Designing an antibody Fv against a glutaredoxin family protein

The target is a glutaredoxin family protein from Bacillota, possibly a single domain of it.

Target sequence: MKKITIYIRDNCIHCHHAKSWLTENSVNFEEKNISSNKEYLEELETQKINGVPYTIWTDDTTNTNGAILGFNPMKFKKEFT

Starting Fv: VH: EVQLVESGGGLIQPGGSLRLSCVVSGFSFLFSDDSWIRQAPGKGLEWVSVIYDFGIIAYADSVKGRFTISRDSSQNTLYLQMNSLRAEDTAVYYCARDSVTAYAWGQGTLVTVSS VL: DIQMTQSPSPLSASVGDRVTITCQASQDIDIFLNWYQQKPGKAPKLLIHDASKLRAGVPSRFSGSGSGTDFTFTISSLQPEDIATYYCQQLSPTSSTFGGGTKVEIK

This is the structural model for those sequences.
Amino acid sequence: MKKITIYIRDNCIHCHHAKSWLTENSVNFEEKNISSNKEYLEELETQKINGVPYTIWTDDTTNTNGAILGFNPMKFKKEFT
Amino acid sequence: EVQLVESGGGLIQPGGSLRLSCVVSGFSFLFSDDSWIRQAPGKGLEWVSVIYDFGIIAYADSVKGRFTISRDSSQNTLYLQMNSLRAEDTAVYYCARDSVTAYAWGQGTLVTVSS
Amino acid sequence: DIQMTQSPSPLSASVGDRVTITCQASQDIDIFLNWYQQKPGKAPKLLIHDASKLRAGVPSRFSGSGSGTDFTFTISSLQPEDIATYYCQQLSPTSSTFGGGTKVEIK
């Protein structure tokens, strides 16, 4: 089972659409809003990530992980359905 | 405080080109949506283009193929390259930034396309 | 492109009146709609985002509601400084469209 985390910010239309896609497809996720918590922004800066939405996942069953930059419905469908 | 200052407007003949600049002052990460919006004299607002995080870009149909949005994060500057200008491109051009730290519009730069 | 039909335009009202402006989208846009105020000679100012969320520093007499295709912007008690043109704007990842605007005047 994949554990999914999405980094977002306020006033971010791609973030809103990514979250809506996940919800509509019954995909569970943890949300980290960089506008409301500077530690989440620092996490992205440490990883050299310079945009949102930034979606990461881990799968302890298969020992795999990955990330998706921005919102791309085809990539989300491939990885999360 | 974030401030946006547009420049590069002026008078140009149809078929000509102009490059607009929007210098954003203040602290800024690349976590921003940067837009151009225009307003013809006496008319309403018209969205022109946006550049999102990760360089994702969209254009209004009326400007596709003629206008190019870009930004230089090292100089915190947004650009609009306008080619093949037409009389209907005459407008005040505003830049706008929506970021983690700020949401702001510039005061606009006038582009007049006429013979 | 999504069409935004904004009404009324123009609108005349008295100080203290409740003013209502509507926008109708040509297709479902969820809550992704902004409301702007533009005074003559000035850049637009964002008042409301996500259909109903009031931006910090915006007076509480301004409000917005709606989702899907029908959206409403309200000034609960019109003040002289609220004379302006008001615009709705739909937002999507691939396009954006402004409504035609509503010029609010004091009669």
């Amino acid at each position: 089972m994949k554990k999914i985390t999405i980094y977002i910010r306020d006033n971010c239309i791609h973030c809103h659409h990514a979250k809506s896609w996940l919800t509509e497809n019954s995909v569970n996720f943890e949300e980290k809003n960089i506008s409301s918590n500077k530690e989440y922004l620092e996490e992205l800066e440490t990883q050299k990530i310079n945009g949102v939405p930034y979606t990461i996942w881990t799968d302890d069953t298969t020992n795999t992980n990955g990330a998706i930059l921005g919102f791309n419905p085809m990539k989300f469908k491939k990885e999360f359905t | 405080e974030v401030q946006l200052v547009e420049s590069g407007g002026g008078l140009i003949q149809p078929g000509g080109s102009l490059r607009l600049s929007c210098v954003v002052s203040g602290f800024s990460f690349l976590f921003s949506d940067d837009s151009w919006i225009r307003q013809a004299p006496g008319k309403g607002l018209e969205w022109v283009s946006v550049i999102y995080d990760f360089g994702i870009i969209a254009y209004a149909d009326s400007v596709k193929g003629r206008f190019t949005i870009s930004r230089d994060s090292s100089q915190n500057t947004l650009y609009l390259q306008m080619n093949s200008l037409r009389a209907e491109d005459t407008a005040v051009y505003y830049c706008a930034r929506d970021s983690v730290t700020a949401y702001a519009w510039g005061q606009g730069t006038l582009v007049t396309v006429s013979s | 492109d999504i069409q935004m039909t904004q009404s009324p335009s123009p609108l005349s009202a008295s100080v203290g009146d409740r003013v209502t402006i509507t926008c109708q989208a040509s297709q479902d846009i969820d809550i992704f709609l902004n409301w702007y105020q533009q005074k003559p000679g000035k850049a637009p100012k964002l008042l409301i985002h996500d259909a109903s969320k009031l931006r910090a520093g915006v007076p509480s007499r301004f409000s917005g509601s709606g989702s899907g295709t029908d959206f409403t912007f309200t000034i609960s008690s019109l003040q002289p400084e609220d004379i302006a043109t008001y615009y709705c704007q739909q937002l999507s990842p691939t396009s954006s469209t402004f409504g035609g605007g509503t010029k609010v005047e004091i009669k």

The site includes a loop carrying R9 and N11, a helix bearing I13, H14, H16 and H17, and a largely nonpolar patch around I34, L41, L44 and V52. Binder residues take the prefix H: (heavy) or L: (light), target residues take none, and numbering is sequential along each chain. All structures and outcomes here are computed, not measured.

1. Q: Is H:Y52L/L:S92T a predicted gain, loss or neutral change? A: A loss. H:Y52 in CDR-H2 lies against I13 and H14, whereas leucine reaches only H14. L:92 grazes I13 either way. Losing the ring may matter, but the changes are not tested separately.

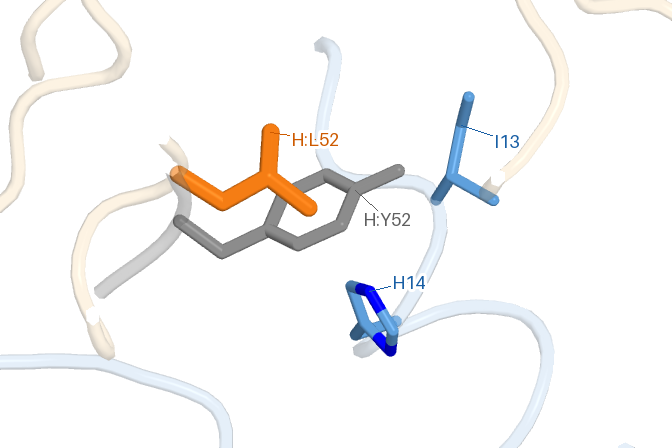
H:Y52L beside I13 and H14, with the old side chain gray, the new one orange and target residues blue. Only one of the repeated predictions is pictured each time, with dashes for its possible hydrogen bonds; the description keeps to bonds found in a majority of the models.

2. Q: How does H:I56L compare with the best design so far in predicted affinity? A: It falls short. Isoleucine in CDR-H2 rests on H14, which leucine only brushes. Nearby H:F54 picks up H14 and P53 but loses V52, so the different branching may unsettle the loop's fit.

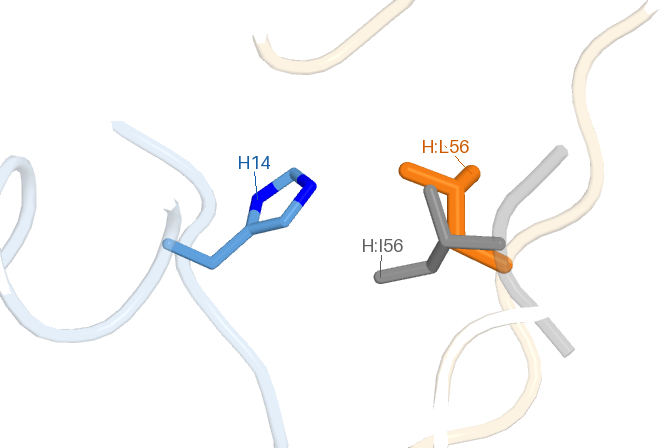
H:I56L beside H14.

3. Q: Would discarding H:L30I/H:D33N mean missing a better predicted binder? A: No, predicted binding declines. In CDR-H1, H:30 keeps its contact with N50, but the H:D33 salt bridge to R9 becomes a hydrogen bond. Lost charge pairing is a plausible cause, though L:P93 also loses H14.

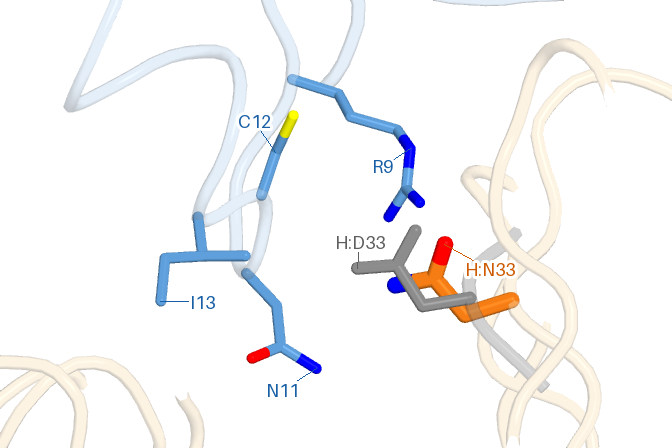
H:D33N with R9, N11, C12 and I13.

4. Q: Quick check on the prediction for H:S32D/L:P93S: gain, loss or wash? A: A large loss. The mutant cannot be placed reliably on the target. Beforehand, H:S32 skims R9, and L:P93 in CDR-L3 sits against I13, H14 and H17. Removing that nonpolar ring or adding charge to CDR-H1 could be responsible.

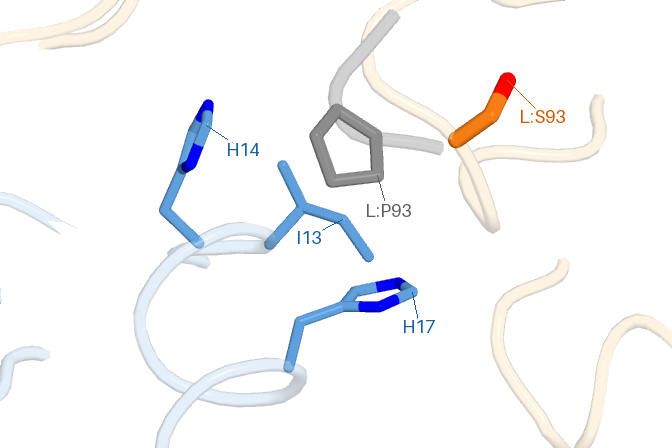
L:P93S laid onto the earlier design's pose, with I13, H14 and H17.

5. Q: With H:S99D swapped in, does the modelled binder hold the target differently? A: Yes, it loses hold. The CDR-H3 serine lightly touches R9, while aspartate makes no lasting contact. An acid near arginine evidently does not guarantee a salt bridge, and the contacts explain little more.

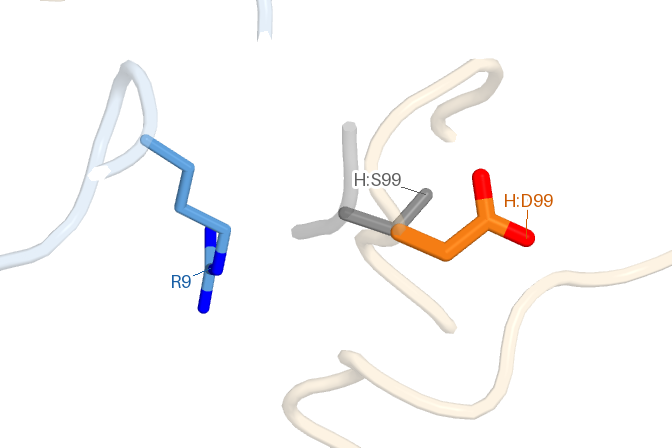
H:S99D near R9.

6. Q: Is H:D53N/H:I56G deleterious to predicted binding? A: No, it is neutral and is not kept. In CDR-H2, asparagine gives up the R9 salt bridge but retains the hydrogen bond to the V52 backbone, and glycine leaves H14. Neighbours may compensate: H:D98 now pairs with R9, H:F54 reaches H14, and H:F31 gains a backbone hydrogen bond with N50.

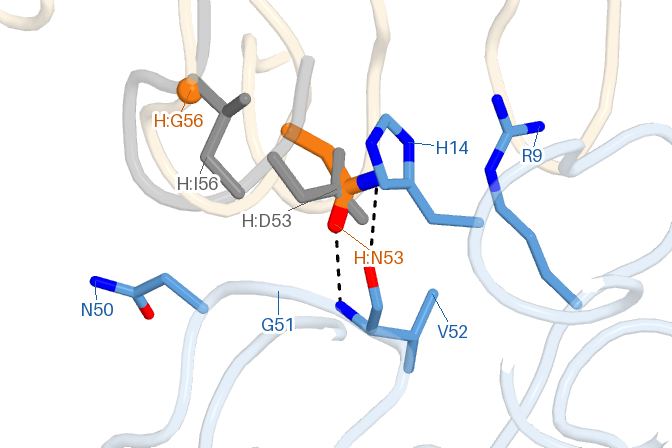
H:D53N/H:I56G with R9, H14, N50, G51 and V52.

7. Q: How should the prediction for L:F32N/L:P93L be labelled: gain, loss or neutral? A: Gain, and both changes carry forward. Leucine keeps proline's contacts with I13, H14 and H17, while asparagine in CDR-L1 keeps I13 and H16 but releases H17. L:D30 now hydrogen-bonds to H16, L:I31 settles against it, and framework L:H49 reaches D10. The light chain may seat better on the helix, though neither change can take sole credit.

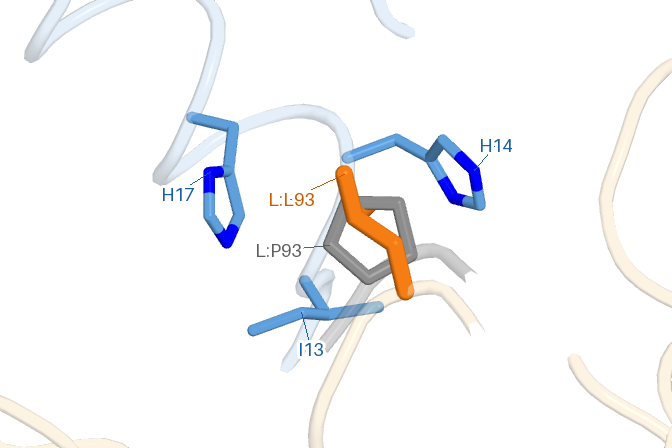
L:P93L with I13, H14 and H17.

8. Q: Where does H:L30A/L:D30Q stand against the best design so far in predicted affinity? A: It matches closely and is not adopted. Alanine still meets N50, so a large side chain seems unnecessary there. The longer glutamine in CDR-L1 trades aspartate's hydrogen bond with H16 for one with S20, perhaps an even exchange.

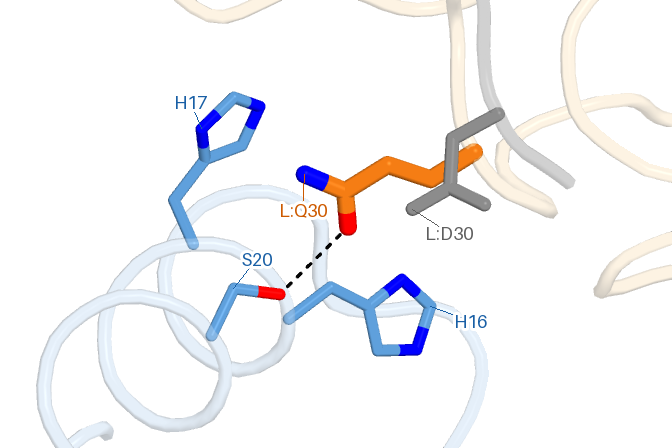
L:D30Q with H16, H17 and S20.

9. Q: If H:S32G/H:T101R is dropped, is a better predicted binder missed? A: Yes, it is predicted to bind better, so both changes stay. In CDR-H3, threonine has no stable partner, whereas arginine forms a salt bridge with E45. Glycine, like serine, only skims R9, but may let CDR-H1 relax: H:F31 gains a backbone hydrogen bond with N50. H:V100 also reaches L41, while H:D98 loses N11. This mutant alone cannot divide the credit.

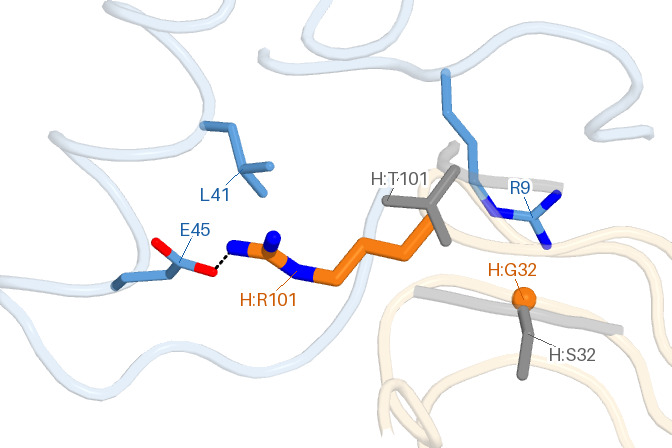
H:S32G/H:T101R with R9, L41 and E45.

10. Q: Is H:Y52H a gain, loss or wash in the model? A: A gain, and it joins the best design so far. Histidine keeps H14 and gives up I13, while H:D98 regains N11. Leucine also gave up I13 in mutant 1, so that contact cannot explain the differing outcomes. A compact polar ring may simply suit the space beside H14.

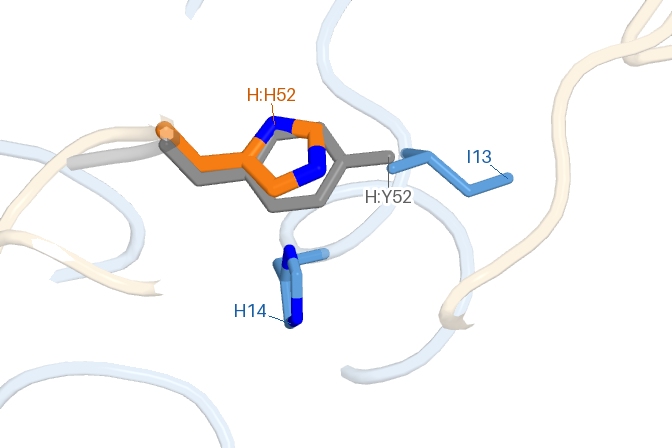
H:Y52H beside I13 and H14.

11. Q: Does swapping in H:F31E/L:S92F alter the predicted hold on the target? A: Yes, it weakens greatly, and no dependable binding arrangement emerges. H:F31 in CDR-H1 nestles among I34, L41, L44 and the I49–V52 loop, a largely nonpolar pocket where a charge is probably costly. Extra bulk at L:92, where serine only brushes I13, may contribute.

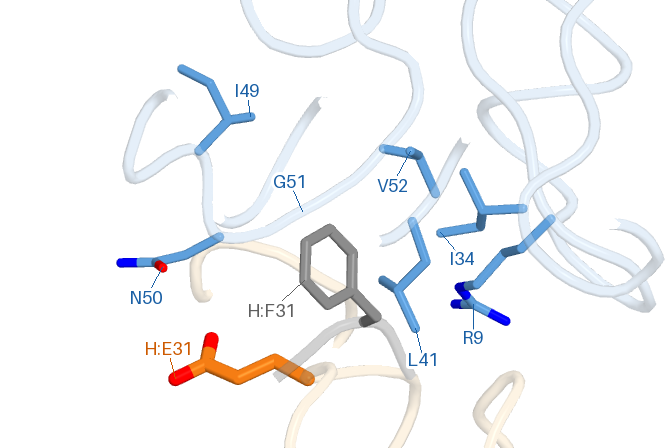
H:F31E laid onto the earlier design's pose, with R9, I34, L41, I49, N50, G51 and V52.

12. Q: Is H:L30I/H:F54V expected to harm binding? A: Yes, it is deleterious. H:F54 spans G51, V52, L69 and G70, and the shorter valine misses V52. L:I31 also loses H16. H:30 still meets N50, so reduced coverage at H:54 is the likelier cause, although H:L30I also appears in mutant 3's loss.

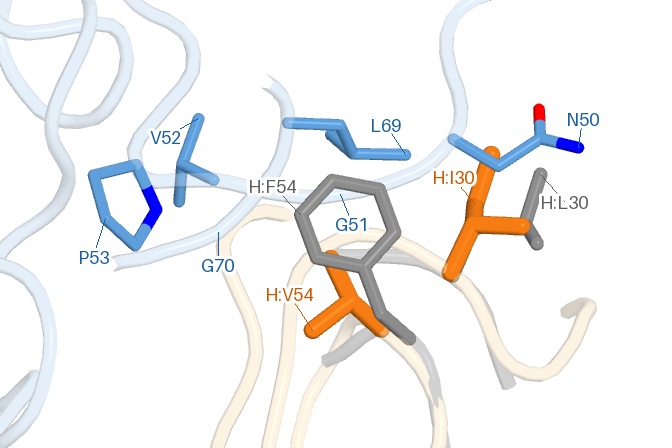
H:L30I/H:F54V with N50, G51, V52, P53, L69 and G70.

13. Q: Does H:G32E/L:D30S count as a predicted gain, loss or neutral change? A: A loss. Glutamate, like glycine, only grazes R9 and forms no salt bridge. Serine loses aspartate's hydrogen bond to H16 without the S20 replacement that glutamine found, and L:I31 slips off H16. Either change could be responsible.

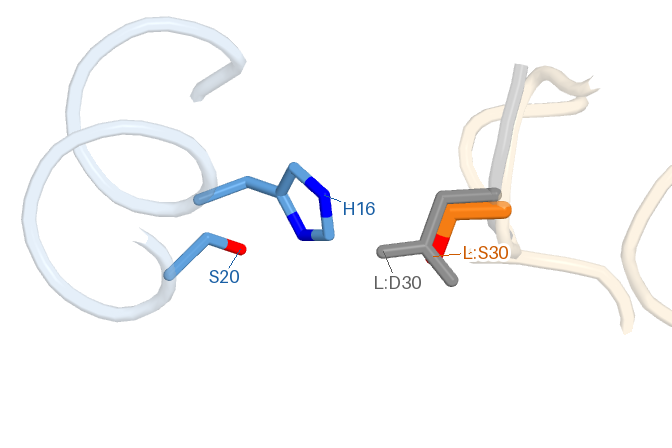
L:D30S with H16 and S20.

14. Q: How does the computed affinity of H:F31H/L:L93N compare with that of the best design so far? A: It falls far short. Histidine keeps the backbone hydrogen bond with N50 but none of phenylalanine's pocket packing. Asparagine loses H14 and only brushes I13 and H17, and CDR-L1 lets go of H16. H:F29 gains E45, I49 and N50, apparently too little to offset polar replacements at both nonpolar anchors.

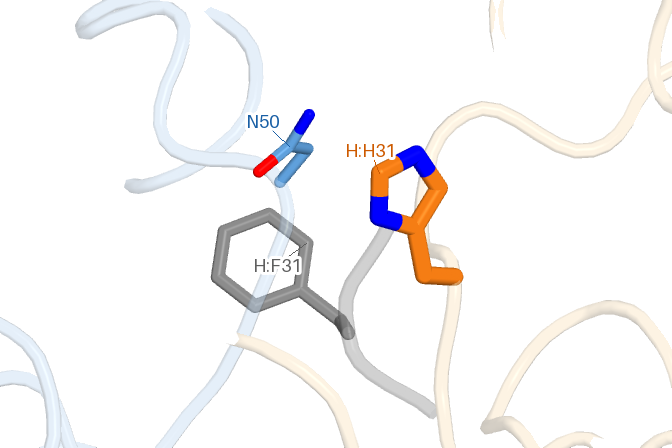
H:F31H near N50, with the old binder laid onto the new pose.

15. Q: Would leaving out H:V100S forfeit a better predicted binder? A: No, predicted binding drops. Valine in CDR-H3 fits against R9, I34 and L41, while serine keeps only I34. Although H:R101 picks up L41, this spot seems to need valine's nonpolar bulk.

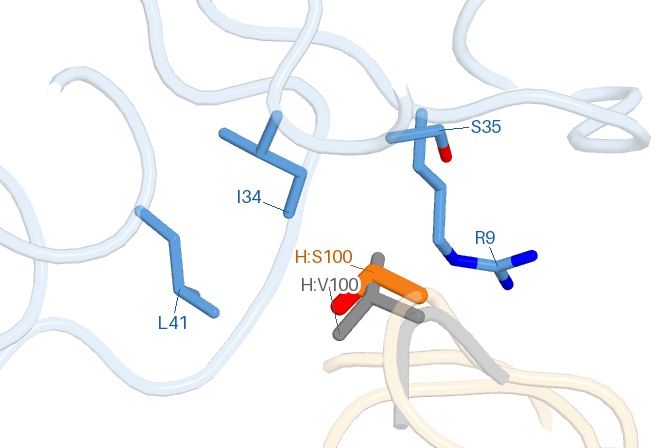
H:V100S with R9, I34, S35 and L41.

16. Q: Quick check on H:R101S: predicted gain, loss or wash? A: A wash, so arginine stays. Serine loses the E45 salt bridge and finds no other partner. That bridge therefore seems to add little, perhaps because water competes for both charges. This hints that H:S32G mattered more in mutant 9, though it is never tested alone.

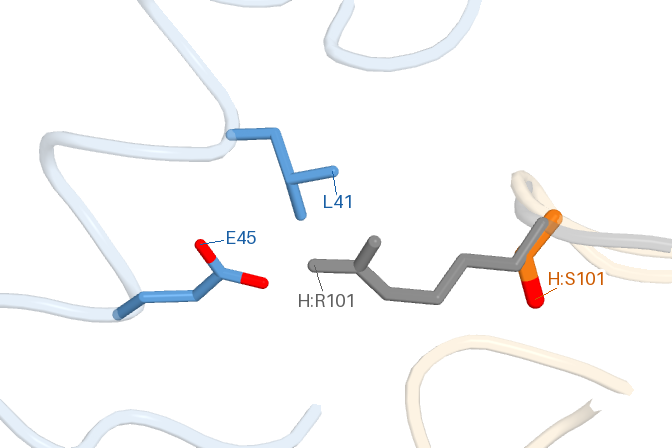
H:R101S with L41 and E45.

17. Q: Is the modelled grip any different with H:F31A/L:L91F? A: Yes, it loosens. Alanine vacates phenylalanine's pocket and merely brushes N50. In CDR-L3, L:F91 lies more fully against I13 than leucine does, but L:L93 loses that residue. The empty pocket is the likely cause, consistent with the other H:31 mutants, though each includes a second change.

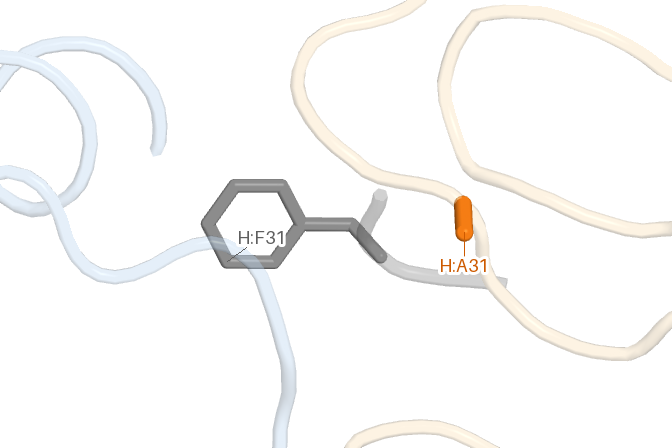
H:F31A with the old binder laid onto the new pose, and no target residue close enough to draw.

The best design overall is mutant 10, which carries H:S32G/H:Y52H/H:T101R/L:F32N/L:P93L. It is predicted to bind far better than the starting Fv, and its interface is modelled with confidence.

Final Fv: VH: EVQLVESGGGLIQPGGSLRLSCVVSGFSFLFGDDSWIRQAPGKGLEWVSVIHDFGIIAYADSVKGRFTISRDSSQNTLYLQMNSLRAEDTAVYYCARDSVRAYAWGQGTLVTVSS VL: DIQMTQSPSPLSASVGDRVTITCQASQDIDINLNWYQQKPGKAPKLLIHDASKLRAGVPSRFSGSGSGTDFTFTISSLQPEDIATYYCQQLSLTSSTFGGGTKVEIK

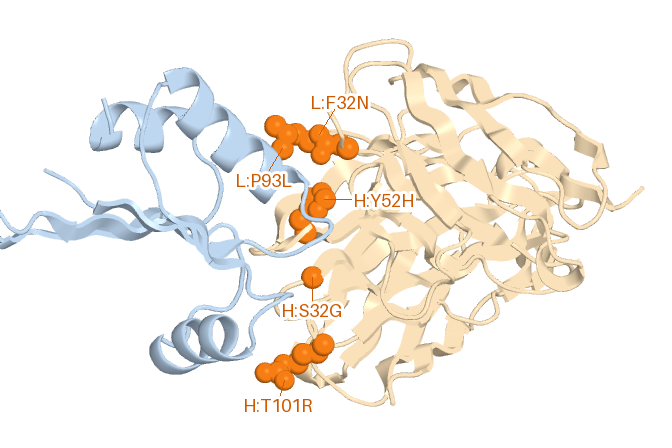
The final complex, with the target pale blue, the binder pale orange and side chains that differ from the start as orange spheres.

What does this target want from a binder? The predictions favor nonpolar anchors: phenylalanine at H:31 in the pocket around I34, L41 and L44, phenylalanine at H:54 over V52 and L69, valine at H:100 against I34 and L41, and leucine at L:93 along the I13–H17 helix. Beside H14, they favor histidine over tyrosine at H:52 and isoleucine over leucine at H:56. Several other preferences rest on paired changes, as do the anchors apart from H:100, and are less certain.

Among polar contacts, the predictions favor aspartate at H:33 facing R9, asparagine at L:32 beside H16, and a side chain at L:30 that can hydrogen-bond to H16 or S20. Aspartate and asparagine at H:53 both reach the V52 backbone, and the salt bridge from H:101 to E45 appears optional. Keep H:32 small, preferably glycine. Avoid shrinking the nonpolar anchors or making them polar, and avoid adding acids at H:32 or H:99 merely because R9 is near.